# Side-chain substitutions in a minibinder against serine acetyltransferase

Target, serine acetyltransferase: MNRLRETIQTIKDHDPAARSTLEVVLTYPGLHAILIYDIAHFFYKRKWYTFSRVLSHLGRFLTGIEIHPGARIGRRLFIDHGMGIVIGETAEVGDDVMIYHGVTLGGTGKDTGKRHPTIGNNVLLSAHVQVLGPIKIGDNAKIGASAVVVSEIPPDVTAVGIPAKIVRYHNHKLKD

Starting minibinder: DSEEESRRIRAFLFIMAAVMILLIFAYREEAEEPEDEEEKEELKEDFSELFSSFAEIFDLLLKELEKRAQ

In silico complex, binder last:
């Protein structure tokens, strides 16, 4: 199954309002942003830096979703709503990730190379989560809405708050 | 309403065709001057994935227009 078909199916699986493939192709900003990113990333990898950033800006204009062409985005990314998402140049996003509106995968001003987060597989980033710096969020982690993540998150946990703290290991719930 | 939807599908197809032509041109330019064998293979794989995605969209939308023309 190609990347686009997987993404369409993921949207249909997670959004009950997504009634048909045609509707998803024509109207879903999360799909449009990923398709435009795939095109921009193609040119970015061939060192067409200015052109790829122009495409990324067009994608942001059309969808409200800003994905830097240098980001590395895995398969079956589900973007819900999407308005206000920002994904930085050195961000890495695994497979089967869910990202809600207002999420930031941002860098710090101190690094010149890898300076944006690495998101594992099957991670949930709830609305307005801010992940800052070259930190890793482990596989299957769930980050609560509006959390600010500034340090590493191990796999298989739920973290919430500002700054984000672990409140549950997925076998046991942690006491506040 | 039905006519409006057909116009939107045709507009989307037109935009996608233009983007596909750009992608084919860029692929041909880059494939003639690869820096090494690993980069050449990566370029081919990346283009193949994009081409497959575009082919899927074209097929879907063309079938929809065909259905509406009957």
């Amino acid at each position: 199954m190609n990347r686009l078909r997987e993404t369409i199916q993921t949207i249909k699986d997670h959004d009950p309002a997504a009634r048909s493939t045609l509707e998803v192709v024509l109207t879903y900003p999360g799909l449009h942003a990923i398709l435009i990113y795939d095109i921009a990333h193609f040119f970015y990898k061939r060192k067409w830096y200015t052109f790829s950033r122009v495409l990324s800006h067009l994608g942001r204009f059309l969808t409200g979703i800003e994905i830097h062409p240098g980001a590395r985005i895995g398969r079956r990314l589900f973007i819900d709503h999407g308005m206000g998402i920002v994904i930085g140049e050195t961000a890495e996003v695994g497979d089967d990730v869910m990202i809600y509106h207002g999420v930031t995968l941002g860098g710090t001003g101190k690094d010149t190379g890898k300076r944006h987060p690495t998101i594992g597989n099957n991670v949930l980033l709830s609305a307005h989560v801010q992940v800052l710096g070259p930190i890793k969020i482990g596989d299957n982690a769930k980050i609560g809405a509006s959390a600010v993540v500034v340090s590493e998150i191990p796999p298989d946990v739920t973290a919430v708050g500002i700054p984000a703290k672990i409140v549950r290991y997925h076998n046991h719930k942690l006491k506040d | 309403d039905s006519e409006e939807e057909s116009r939107r599908i045709r507009a989307f197809l037109f935009i996608m065709a233009a983007v596909m032509i750009l992608l084919i041109f860029a692929y041909r330019e880059e494939a003639e001057e690869p820096e090494d064998e690993e980069e050449k293979e990566e370029l081919k794989e990346d283009f193949s994935e994009l081409f497959s995605s575009f082919a899927e969209i074209f097929d879907l939308l063309l079938k929809e227009l065909e259905k509406r023309a009957q």

Every structure and binding effect described here is computed, not measured.

## L60->F

The substitution L60->F, in the binder's second helix, is predicted to stabilize the complex greatly. The leucine lies against target T21, L22 and V25, while the phenylalanine keeps only T21 and L22. New contacts appear on the binder's first helix, however: R8 meets target L26, I9 meets L22 and F12 meets H32. The larger ring may help both helices settle against this mostly nonpolar patch. This mutant becomes the baseline.

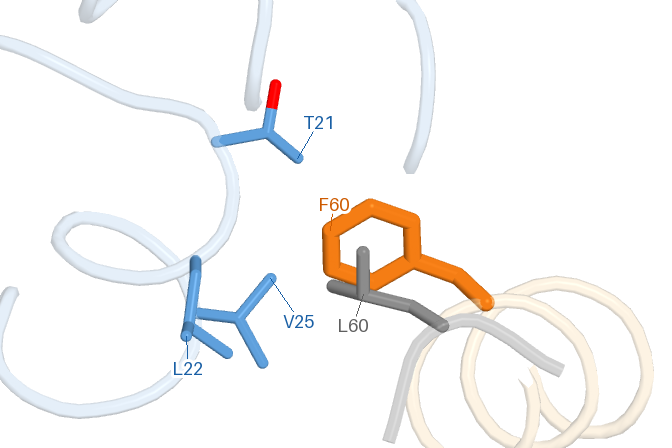
Binder L60->F beside target T21, L22 and V25, with the old side chain in gray, the new one in orange and target residues in blue. Only one of the repeated predictions is pictured each time, with dashes for its possible hydrogen bonds; a bond that most other predictions lack is treated as absent in the text.

## F54->W and F60->Q

With F54->W and F60->Q together, predicted binding is reduced. In the second helix, tryptophan reaches the same target residues as the phenylalanine it replaces, L35 and I39. Glutamine at 60 leaves target L22 and only grazes T21. Trading a ring for a polar amide at that patch is the likelier cause, although the pair cannot be separated. Neither substitution is kept.

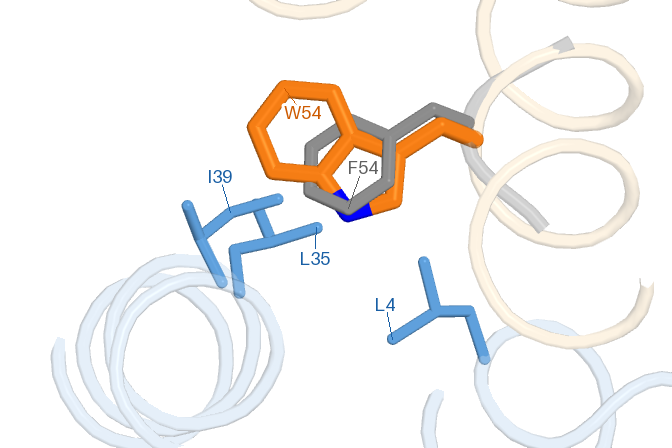
Binder F54->W with target L4, L35 and I39.

## L23->T and E56->Q

Combining L23->T in the first helix with E56->Q in the second is strongly disfavored by the calculation. Threonine still touches target F42, but offers less nonpolar surface than leucine. Glutamine lacks the charge of glutamate, so the salt bridge to target R5 gives way to a hydrogen bond, and the hydrogen bond to target N2 disappears. Binder R8 and F12 also lose their contacts with target L26 and H32. Either substitution could be responsible, and the baseline stands.

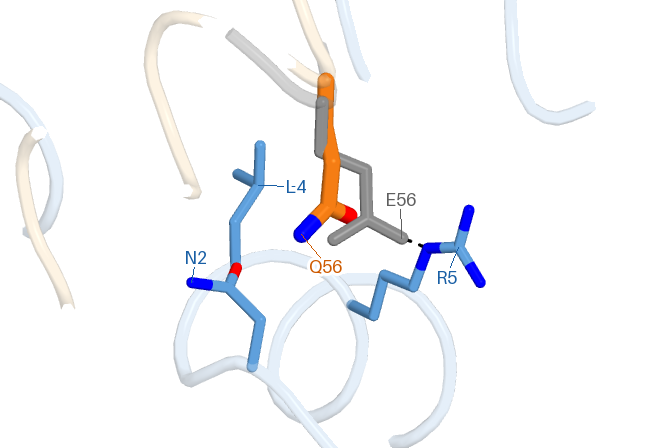
Binder E56->Q near target N2, L4 and R5.

## I9->Y

The modelled interface deteriorates sharply with I9->Y. In the first helix, isoleucine rests on target L22, whereas tyrosine lies against L26. Binder R8 loses L26, and F12 and L61 lose target H32 and V25. The bulky ring seems to take over its neighbor's place and disturb the surrounding packing, so isoleucine stays.

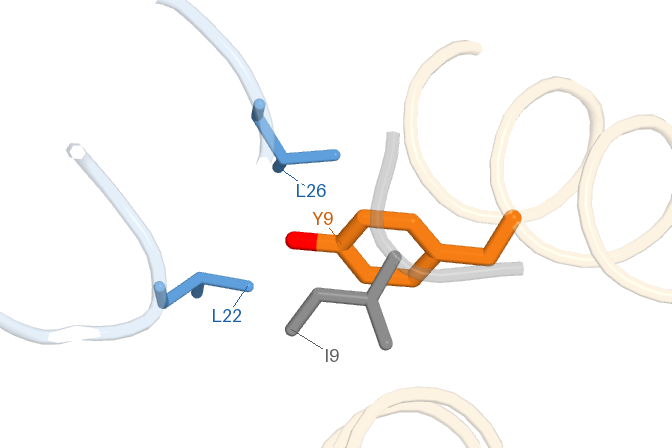
Binder I9->Y alongside target L22 and L26.

## D46->Y

D46->Y is predicted to diminish binding considerably. The aspartate, in the second helix, touches target F42 and forms a salt bridge with K45. Tyrosine spreads over target H41, F42 and K45 and hydrogen-bonds to the backbone of D38, but cannot pair charges with the lysine. Binder E42 loses its own salt bridge to K45 as well, and E30 its hydrogen bond to target W48. Wider contact apparently does not make up for these polar interactions, and the substitution is dropped.

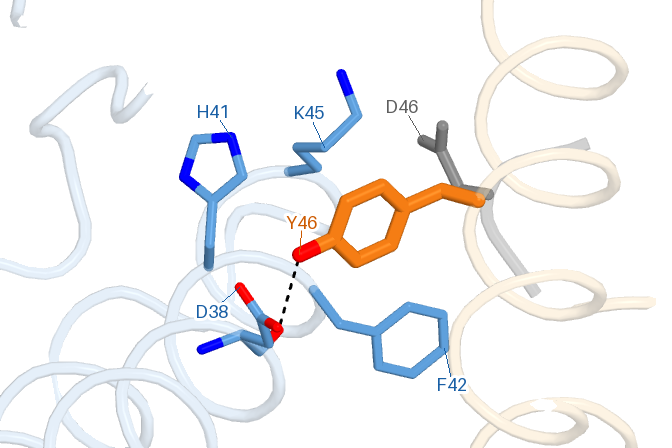
Binder D46->Y among target D38, H41, F42 and K45.

## L23->F

The calculation weighs heavily against L23->F. Leucine touches target F42, and phenylalanine reaches both F42 and F43. Yet its first-helix neighbors give up contacts: binder L22 with target F43, and V19 with I39. An aromatic ring might seem a natural partner for this aromatic surface, but here it probably crowds side chains that already fit. The baseline keeps its leucine.

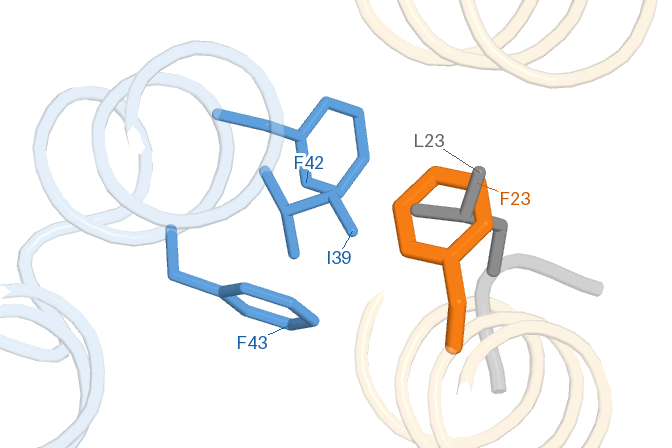
Binder L23->F next to target I39, F42 and F43.

## F54->I

Predicted binding is essentially unchanged by F54->I. Isoleucine contacts target L35 and I39, as phenylalanine does, while binder M16 and L50 pick up contacts with L35 and I39, respectively. Neighbors may be compensating for the smaller side chain, which suggests that this site does not require a ring. With no clear gain, F54 remains.

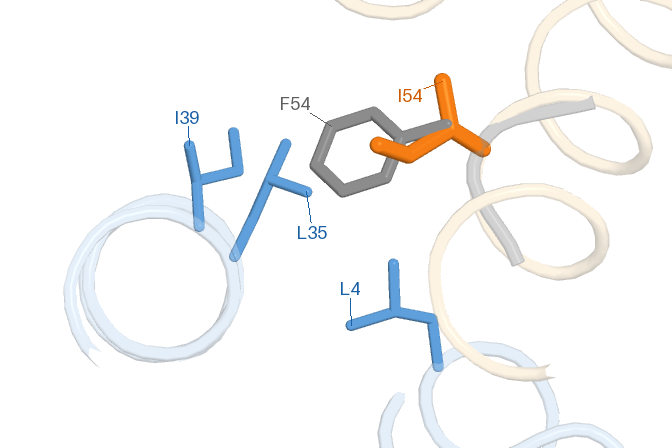
Binder F54->I facing target L4, L35 and I39.

## E56->D and I57->L

The modelled interface improves when E56->D and I57->L are made together in the second helix. Aspartate is shorter than glutamate, yet preserves the salt bridge to target R5 and the hydrogen bond to N2. At 57, the isoleucine touches target L4, while the differently branched leucine reaches V25 and L35. Better nonpolar packing with the charge pair intact is a plausible explanation, but neither substitution can be credited alone. Both enter the baseline.

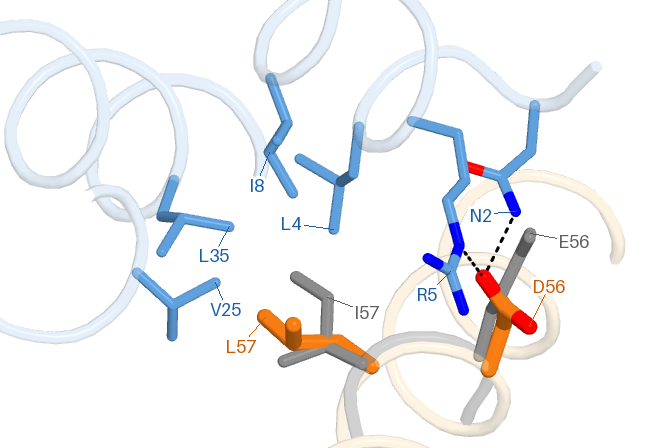
Binder E56->D and I57->L with target N2, L4, R5, I8, V25 and L35.

## L43->Q and L61->Y

The second-helix mutant carrying L43->Q and L61->Y is predicted to destabilize the complex substantially. L43 sits against target F42 and R46, whereas glutamine merely brushes R46, and binder F47 loses F42 too. At 61, tyrosine retains the leucine's contact with target V25 and adds a hydrogen bond to its backbone. The loss of nonpolar cover over F42 is the more obvious suspect, though the tyrosine may contribute. Both leucines are retained.

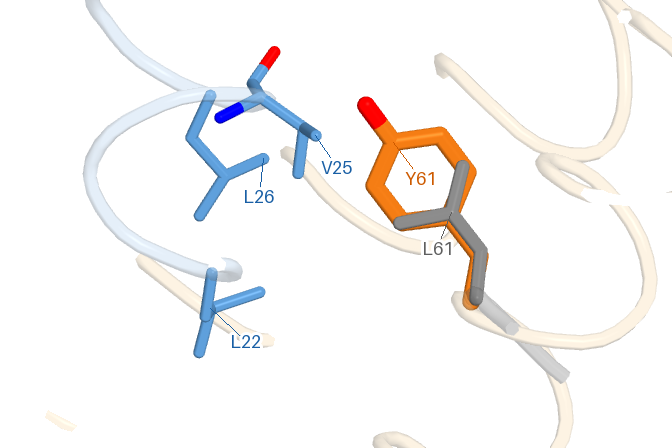
Binder L61->Y near target L22, V25 and L26.

## A26->S

A26->S is disfavored by the calculation. Alanine and serine both touch target F43 from the first helix, so the contacts do not explain the result. Serine may suffer from placing a hydroxyl against a nonpolar ring, or from its lower tendency to form helices. Alanine stays.

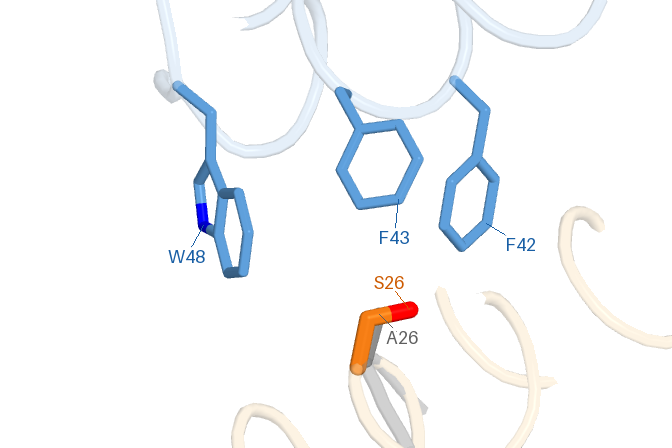
Binder A26->S beside target F42, F43 and W48.

## E64->P

Predicted binding falls steeply with E64->P. The glutamate, late in the second helix, makes only marginal contact with target L22. Proline sits more firmly against it, but the binder shifts on the target: R8 and F12 lose target L26, and I9 loses L22. Proline lacks the backbone NH needed for helical hydrogen bonding, so a distorted helix may underlie the shift. The baseline is unchanged.

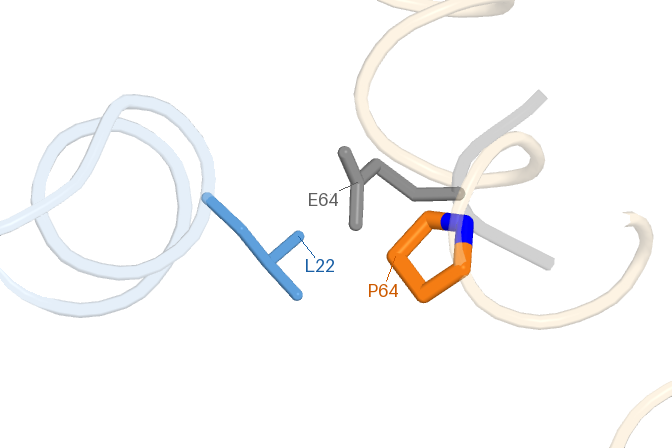
Binder E64->P with target L22.

## P34->V

P34->V, in the loop between the binder's helices, is predicted to boost binding. Proline has no consistent contact with the target, and valine only skims target R46. So faint a contact hardly explains the gain. Removing proline's backbone constraint may let the loop or the adjoining helices sit more comfortably. This mutant becomes the baseline.

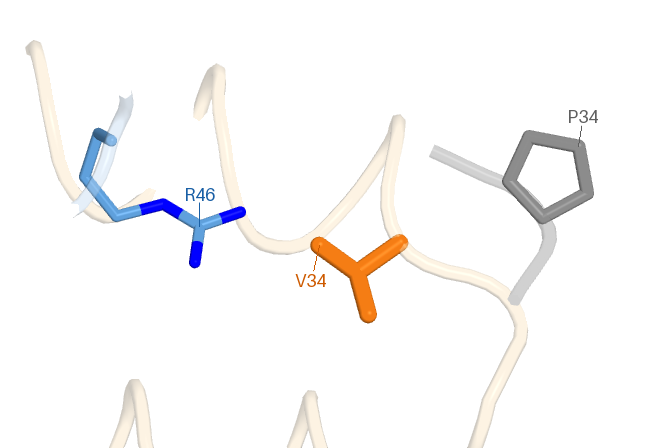
Binder P34->V near target R46, with the old binder superimposed on the new pose.

## E49->D

E49->D makes no appreciable difference to predicted binding. Glutamate forms a salt bridge from the second helix to target R75, while the shorter aspartate has no stable target contact. This charge pair therefore appears to contribute little, as is common for salt bridges exposed to water. The substitution is not carried forward.

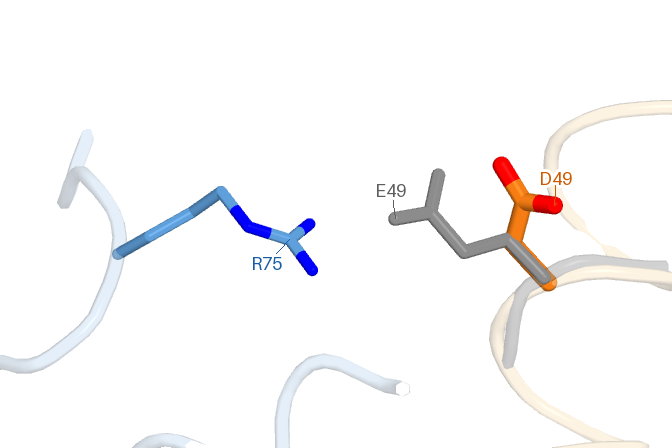
Binder E49->D and target R75.

## R8->M and E29->Y

The calculation is indifferent to R8->M and E29->Y, made together in the first helix. Methionine touches target L26 just as arginine does, suggesting that this contact relies on the nonpolar part of the side chain. Tyrosine reaches target W48, where glutamate has no lasting contact. Meanwhile, binder F12 loses target H32 and L23 loses F43. Gains and losses may cancel, and neither substitution is adopted.

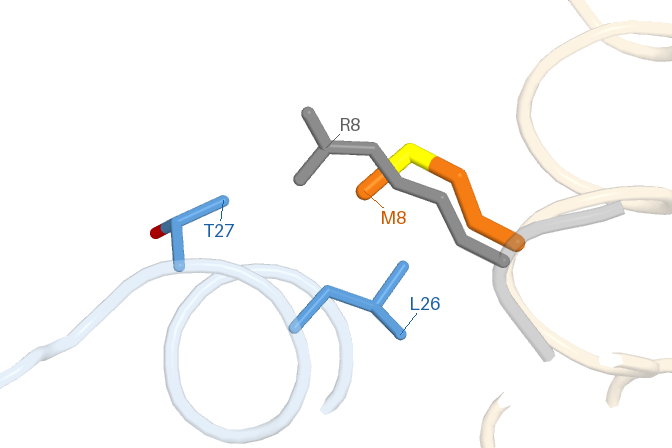
Binder R8->M next to target L26 and T27.

## R8->M and S53->D

Pairing R8->M with S53->D leaves the modelled interface about as favorable as the baseline. Methionine again holds target L26, and binder F12 again loses H32. In the second helix, aspartate keeps the serine's contact with target L4 and adds N2, but forms no salt bridge. The added charge seems to find no useful partner, though opposing effects of the two substitutions cannot be excluded. The baseline stays.

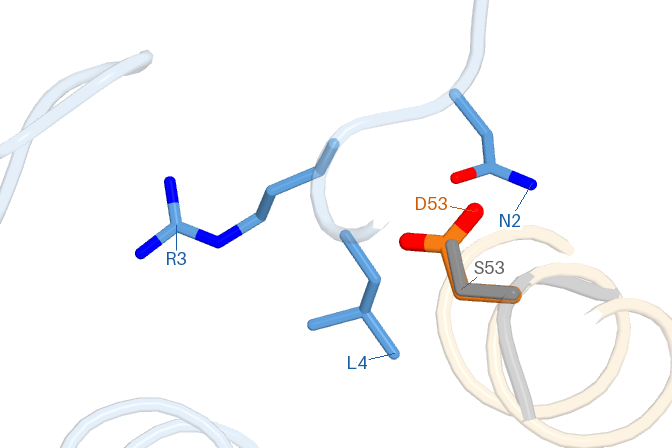
Binder S53->D near target N2, R3 and L4.

## The resulting design

The best design overall carries P34->V, E56->D, I57->L and L60->F. Its predicted binding is far better than that of the starting minibinder, and its interface is modelled with confidence.

Final sequence: DSEEESRRIRAFLFIMAAVMILLIFAYREEAEEVEDEEEKEELKEDFSELFSSFADLFDFLLKELEKRAQ

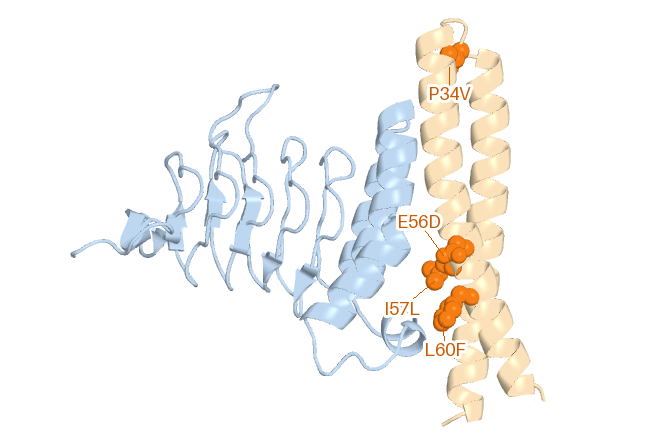
The whole final complex, with the target in pale blue, the binder in pale orange and the side chains that differ from the start as orange spheres.

## What this target wants from a binder

The predictions favor well-fitted nonpolar side chains along both helices. Around target T21, L22, V25 and L26, these are binder I9, F12, L57, F60 and L61, with phenylalanine at 60 giving the largest gain. Target L35 and I39 accept either phenylalanine or isoleucine at binder position 54. The surface around target F42 and F43 is covered by binder L22, L23, A26, L43 and F47, with leucine preferred to phenylalanine at 23 and alanine to serine at 26.

Acidic side chains suit the basic residues beside these patches. Binder D46 and E42 pair with target K45, E30 and E39 with R46, and D56 with R5. The evidence is most direct for D46, while the link from E49 to target R75 looks dispensable. In the binder's loop, valine is favored over proline at 34, despite having almost no contact with the target.

The calculations argue against bulky rings at binder positions 9, 23 and 46, and against proline in the helix at 64. Polar replacements at 23, 43 and 60, and loss of the charge at 56, also look risky, although each appears only alongside another substitution. A new contact alone is a poor guide: the predictions generally favor side chains that fit without displacing their neighbors.